How does a binder grip a surface where aromatic rings sit right beside charged groups? This site on a GP-PDE domain-containing protein mixes loop-borne tyrosine, tryptophan and phenylalanine with acidic residues and a greasy patch of helix. A partner has to cover the nonpolar parts while replacing any hydrogen bonds that the polar groups lose with water.

The target sequence: MNRLRMTPQTARIAGHRGYSTAAPENTLAAFRMARDVGGKGVTCETDLALTKDGEMVLIHDKTVDRTTNGRGLVRNMTYSEIAQLDAGSWFDEAFAGERIPRLREALDLAEELDIIYQLELKIYDQNNIIFSKLREMIDELNCSHRLQFSSFDFVQLKAVKEAIPEVPTVGLSHSRLIEPGAVALEANMDAMNLEIQHFASGEAHQLHKDGIAVFLHVPRPELLESLKTYGIDVEAQVVSWARSLLFLPQTRSRKKNHLPTGSIL

The starting binder, a nanobody: QWQLVESGGGLVQAGGSLRLSCTASGFSYSPVMMGWYRQTAGNEREWVAFIVDEDTTYYADSVKGRFTISRDNAKNTVYLQMNSLKPEDTAVYYCATRDDEDPRYKSWGQGTPVTVSS

Folding the sequences together gives this model.
């Protein structure tokens, strides 16, 4: 079995909603903290939502209730209403005044600090609107190298790869897939998420032979023991905030679907 | 839950220094983040400093340049070096860390009082 190795050149850390264990999730502060800890080119996972008036904002829940001082569904609020909310104090007074960011604001930060966002697409019934808005923003900001798109909906992933082919795509699944390489190739994915408990079955090695990158999901640091037998040694403190470890293929075996040279994916 | 024990508080003259310590226990690994807060009588606790991972630090504006937070992960201990102390720094100082699953919830120490006399 070909062992996966994590080095500064071959692996990236992905912070779940930014550095969400020490800063309020999906805020610029959480992304900045992930950059402070994870270094240049750190990946931050984040969640796309759409306001009533069509602004792309970053928030995990359908409502603002858990992570702000407000109440209501994001889709029923205008951006001007969203912009008034405090998205930091629920977490800690140290973050009072943090806001729900627009995607544009997060991309401006990424240009300044060298951050990459894995943007989870979770609005499955508005692809035409979402893809058009993403296409327009990417063209305006020339920011495709700062984005990856992820989704649990592989039909959506195939569609976004066709609409915006220059942005890497990441398949998300909690299920162990019978033929993950075939699924990834059919959807033209650049990467696939694997749960750590499935790692020992050789699926990561097979995906790499197909030129598909692997995001290994490690939900708790105590699960890292299962990786040490494969020569992977990651500090528990890193994983407790990162939740995902990116492993790039060592060789380019898929010319049309291979990740761009020098990109995070 | 994390168990936190602070030490090092006391009485000091303005312009002086103190070093606070806080030891965390309860798990086999170090907390991701440890921080210091302080509270004066009749007021809410205010944030002072965080340390994240080994050496990434953040400070409230009121203490920046005078206080230094550090940690020794082998001992699960965080330190707050307080220099150039002012009477306004008089407070009970609390160590805190965050729950790994819901970071809104904090584990707190019992506090260590610091008095800075003029």

All structures and outcomes here are computed predictions, not laboratory measurements. Numbering is sequential along each chain and follows no antibody scheme. Each candidate is made from, and compared with, the best design so far, called the parent.

Is T56Y with R104W a candidate to keep or toss? Toss; predicted binding worsens greatly. In the parent, Thr56 in the CDR2 loop rests against the target's Val37, and Arg104 in CDR3 lies on the target's Trp90. The candidate has no reliable bound arrangement. The bulky rings may fit poorly, but neither substitution can be blamed alone.

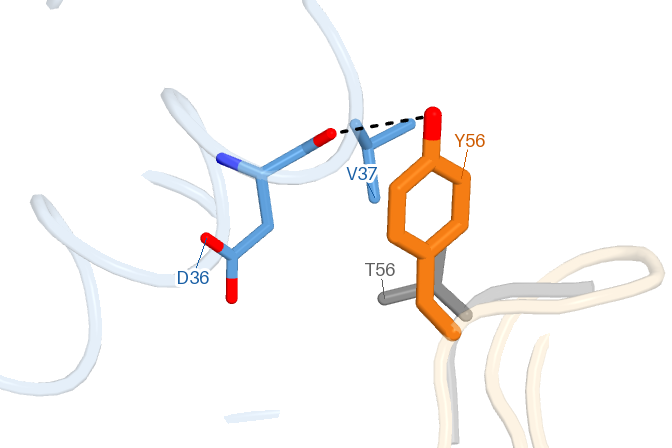
T56Y beside target Asp36 and Val37, with the old side chain in gray, the new in orange and target residues in blue. In every panel, a dashed line is a polar contact in that particular model; a bond that most other predictions lack is treated as absent in the text.

What does Y58L do to the interaction? It loosens the modelled interaction. The parent's Tyr58, in CDR2, both leans on the target's Met33 and hydrogen-bonds to its Asp36. With leucine, the binder's placement becomes uncertain, plausibly because a shorter, purely nonpolar side chain cannot do both jobs.

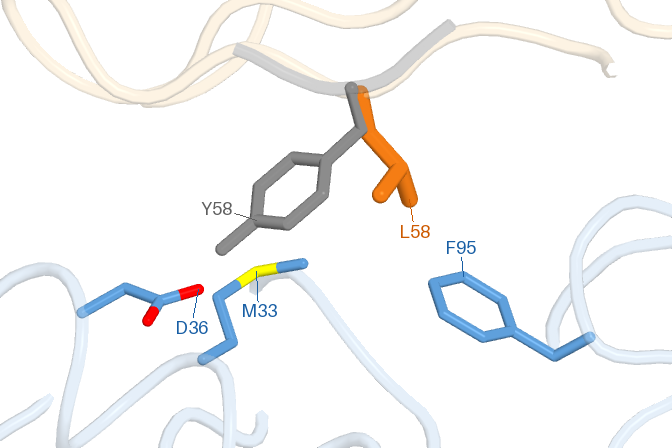
Y58L with target Met33, Asp36 and Phe95.

Could you say whether V32H with R98S is a favourable change? No, it is predicted to be unfavourable. The parent's Val32, in CDR1, touches target Tyr19, while its Arg98, in CDR3, lies against target Phe91 and forms a salt bridge with Asp92. No dependable complex emerges. Losing the charge pair is a likely cost, though the histidine may also contribute.

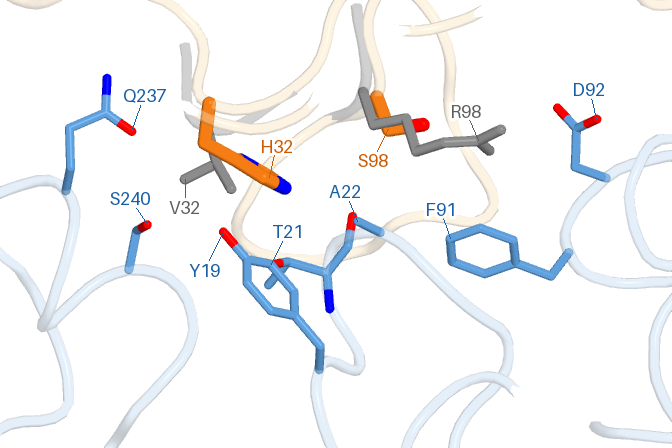
V32H and R98S among target residues including Tyr19, Phe91 and Asp92.

Should the P103E candidate bind worse than the parent? Yes, it is expected to bind far worse. The parent's Pro103, in CDR3, nestles against target Thr21 and Phe91, whereas the glutamate version cannot be placed with confidence. A carboxylate probably suits this partly nonpolar spot poorly.

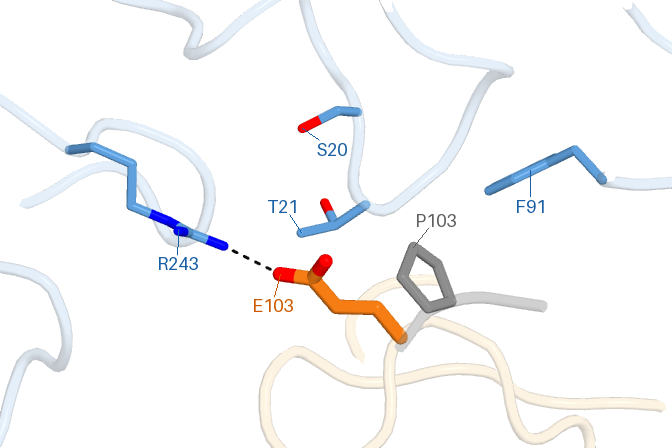
P103E with target Ser20, Thr21, Phe91 and Arg243.

What is the binding outcome of V32S with P103T? No meaningful shift is predicted, so the parent stays. The binder's Ser32 keeps valine's contact with target Tyr19 and adds hydrogen bonds to Thr21 and Ser240. Its Thr103 meets target Thr21 and Phe91, as proline does. The new bonds may merely repay the cost of taking polar groups out of water.

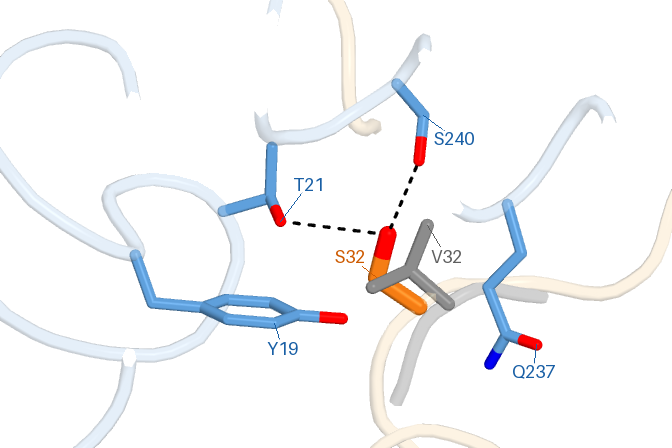
V32S with target Tyr19, Thr21, Gln237 and Ser240.

Is R98E with D100E good or bad for binding? Very bad, by the prediction. The parent's Asp100 has no lasting contact with the target, but its Arg98 pairs with target Asp92. The candidate finds no convincing fit. Repulsion from the reversed charge is the natural suspect, although this pair does not isolate it.

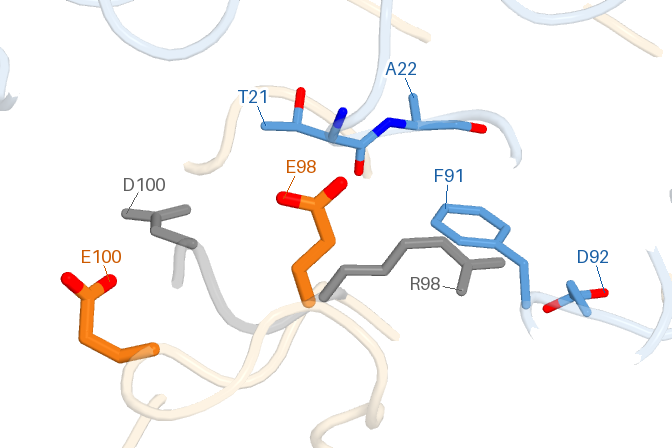
R98E and D100E, laid onto the parent's pose, with target Thr21, Ala22, Phe91 and Asp92.

Y58K: keep or toss? Toss; computed binding worsens. Lysine gives up tyrosine's hold on target Met33 and Asp36 and only grazes Ala94 and Phe95. The binder shifts, and its Thr56 leaves target Val37. Lysine could in principle pair with that aspartate, but no such salt bridge appears.

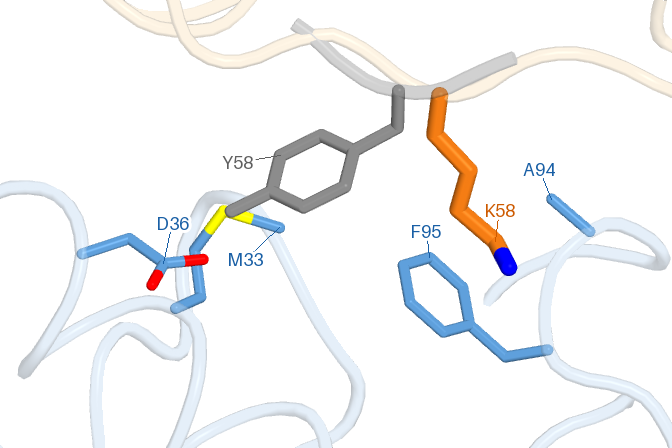
Y58K with target Met33, Asp36, Ala94 and Phe95.

How does M33Q affect the interaction? It tightens the predicted interaction, and this candidate becomes the parent. The binder's own Met33, in CDR1, sits against target Ala22, and glutamine does the same. An amide offers hydrogen bonding at a similar length, but the unchanged contact does not explain the gain.

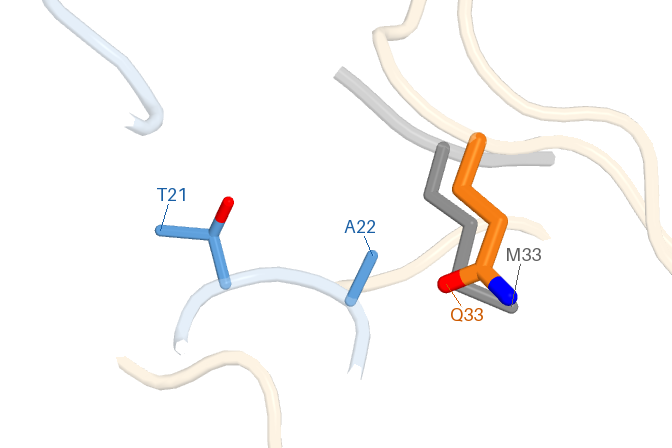
M33Q beside target Thr21 and Ala22.

Is T56V with E101Y favourable for binding? Yes, it is modelled as favourable, and both substitutions carry forward. The binder's Val56 touches target Asp36 and Val37, as threonine does in the parent, with a methyl replacing the hydroxyl. Binder position 101, in CDR3, makes no steady contact before or after. A better nonpolar match or one fewer negative charge could help, but the two cannot be separated.

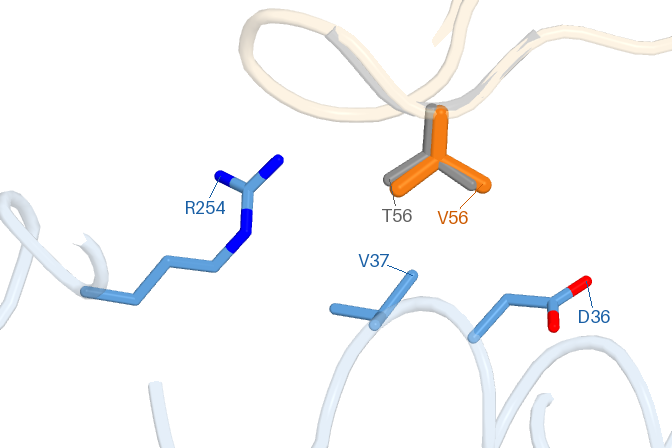
T56V, with the old binder laid onto the new pose, near target Asp36, Val37 and Arg254.

May I ask whether the candidate with D53I and D100P should bind worse than the parent? No, it is predicted to bind better, and it becomes the parent. In CDR2, Asp53 only brushes target Val37, whereas Ile53 settles against target Gln237. The binder shifts, and its Glu54 gains a hydrogen bond to target Tyr19 and contact with Val37. The binder's Pro100, like the aspartate, has no stable target contact, though it may stiffen CDR3. Either substitution could be responsible.

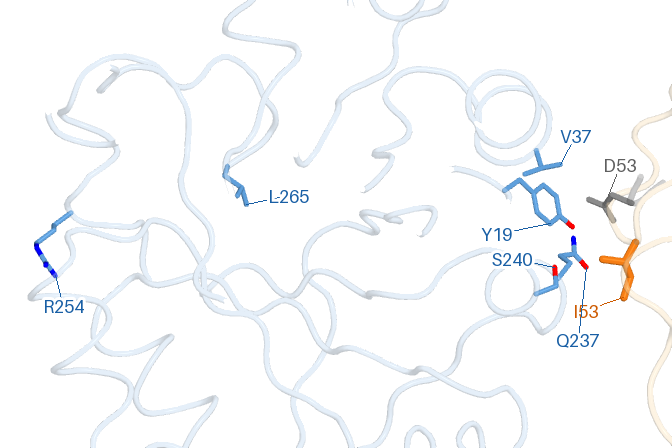
D53I among target residues including Tyr19, Val37, Gln237 and Ser240.

What becomes of binding with F50R? A large reduction is predicted. The parent's Phe50, in CDR2, covers target Ala94 and Phe95, and arginine keeps only Phe95. Hydrogen bonds also vanish between binder Gln33 and the backbone of target Ala22, and between binder Glu54 and target Tyr19. A charge in this nonpolar patch seems to cost more than extra packing by the binder's Ile53 returns.

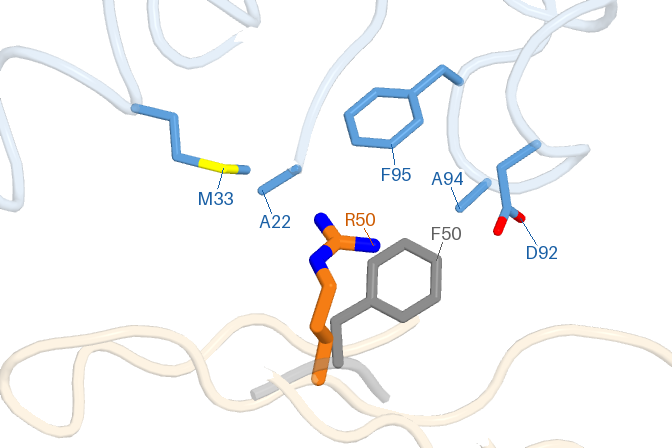
F50R with target Ala22, Met33, Asp92, Ala94 and Phe95.

Good or bad for binding: Y58K with P100G? Bad, with a steep fall in modelled binding. Lysine again abandons target Met33 and Asp36 for Ala94 and Phe95. The binder's Gly100 gains a backbone hydrogen bond to target Arg243 that proline lacks. Since Y58K alone hurts an earlier parent, it probably hurts here too, and a floppier loop may add to the loss.

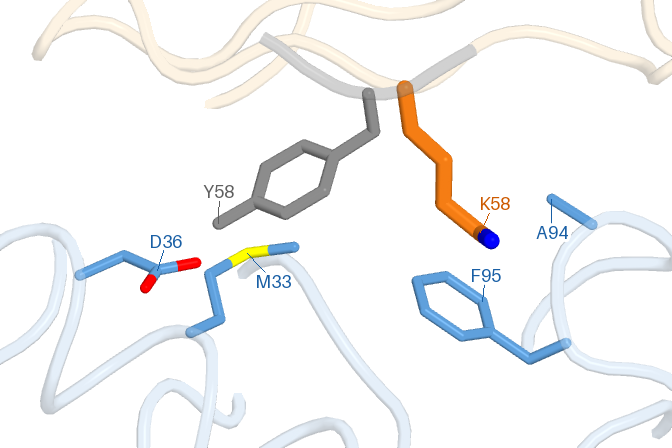
Y58K in this candidate, with target Met33, Asp36, Ala94 and Phe95.

Do we keep or toss T57A with D102E? Keep; predicted binding improves, and both pass into the parent. Neither position 57 in CDR2 nor 102 in CDR3 steadily touches the target, before or after. Elsewhere, binder Phe50 gains target Met33, binder Ile53 loses target Gln237, and binder Arg98 loses a hydrogen bond to the backbone of target Phe91. These mixed changes leave the gain unexplained.

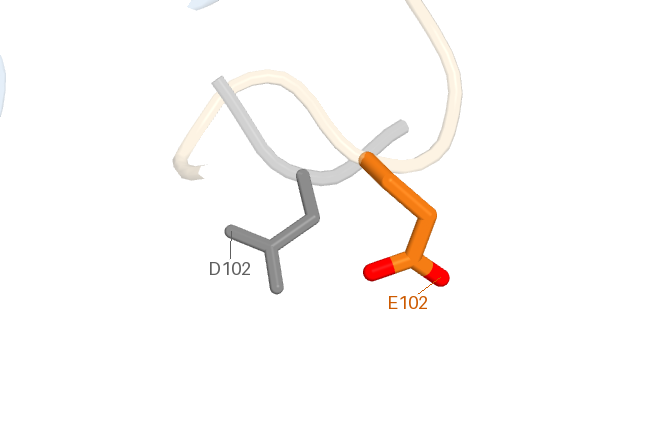
D102E, with no target residue close enough to be drawn.

What does E54W with R104W do to the interaction? It greatly loosens the computed interaction. The parent's Glu54 hydrogen-bonds to target Tyr19, Ser240 and Trp241. Tryptophan loses those bonds and lies against target Val37, Gln237 and Val238 in a shifted complex. The binder's Trp104 only skims target Trp90 and Phe91, where arginine rests on Trp90. The lost bonds probably matter, but R104W has now appeared in two very poor candidates and may share the blame.

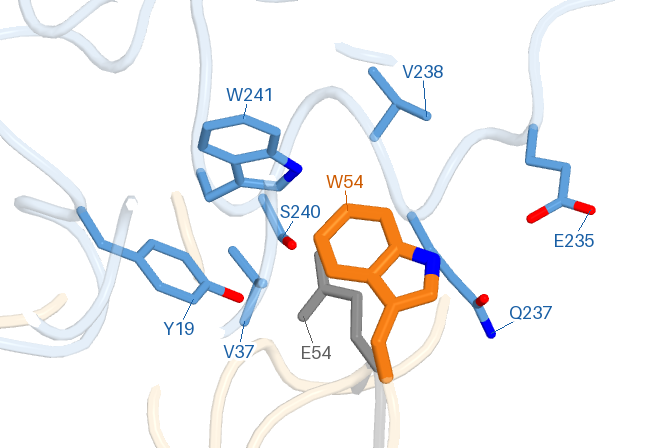
E54W among target residues including Tyr19, Val37, Gln237, Ser240 and Trp241.

Would Y58T with Y101I be a favourable change? No, the prediction is unfavourable. The binder's Thr58 scarcely reaches target Met33 and loses tyrosine's bond to Asp36. In this parent, Tyr101 lies against target Arg220, Pro221 and Glu222, contacts that isoleucine fails to hold. Both smaller side chains appear to lack the necessary reach.

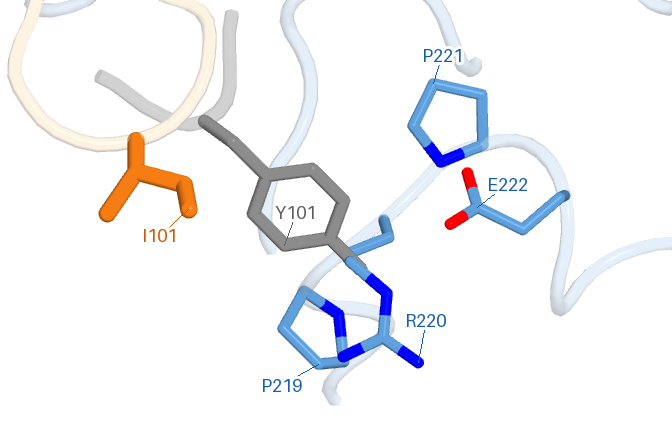
Y101I with target Pro219, Arg220, Pro221 and Glu222.

Which design comes out best? It is the one carrying M33Q, D53I, T56V, T57A, D100P, E101Y and D102E. It is predicted to bind far better than the starting nanobody, with a confidently modelled interface.

Its sequence: QWQLVESGGGLVQAGGSLRLSCTASGFSYSPVQMGWYRQTAGNEREWVAFIVIEDVAYYADSVKGRFTISRDNAKNTVYLQMNSLKPEDTAVYYCATRDPYEPRYKSWGQGTPVTVSS

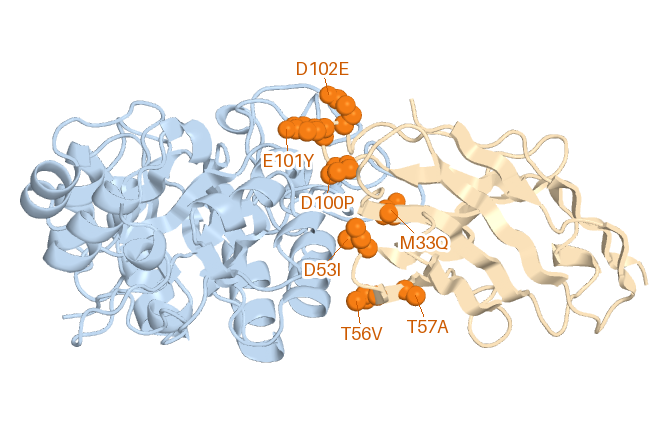
The whole final complex, with the target in pale blue, the binder in pale orange and side chains that differ from the start as orange spheres.

What, then, does this target want from a binder? Along the target loop from Trp90 to Phe95, the predictions favour aromatic packing beside well-placed positive charge. The binder's Arg98 and Lys106 form salt bridges with target Asp92, and its Arg104 lies on target Trp90. Its Phe50 and framework residues Tyr37 and Trp47 supply the rings. Against the helix bearing target Met33, Asp36 and Val37, the predictions favour tyrosine at binder position 58, offering both ring and hydroxyl, and a compact residue such as valine at 56.

Elsewhere, the favoured binder uses Glu54 to hydrogen-bond with target Tyr19, Ser240 and Trp241, Gln33 to bond with the backbone of target Ala22, and Tyr101 to cover the patch around target Pro221. Small, uncharged side chains suit binder positions 32 and 103. The predictions argue most directly against replacing the binder's Tyr58, or putting arginine at 50 or glutamate at 103. On the weaker evidence of paired substitutions, they also discourage removing Arg98 or placing large aromatics at 54, 56 and 104.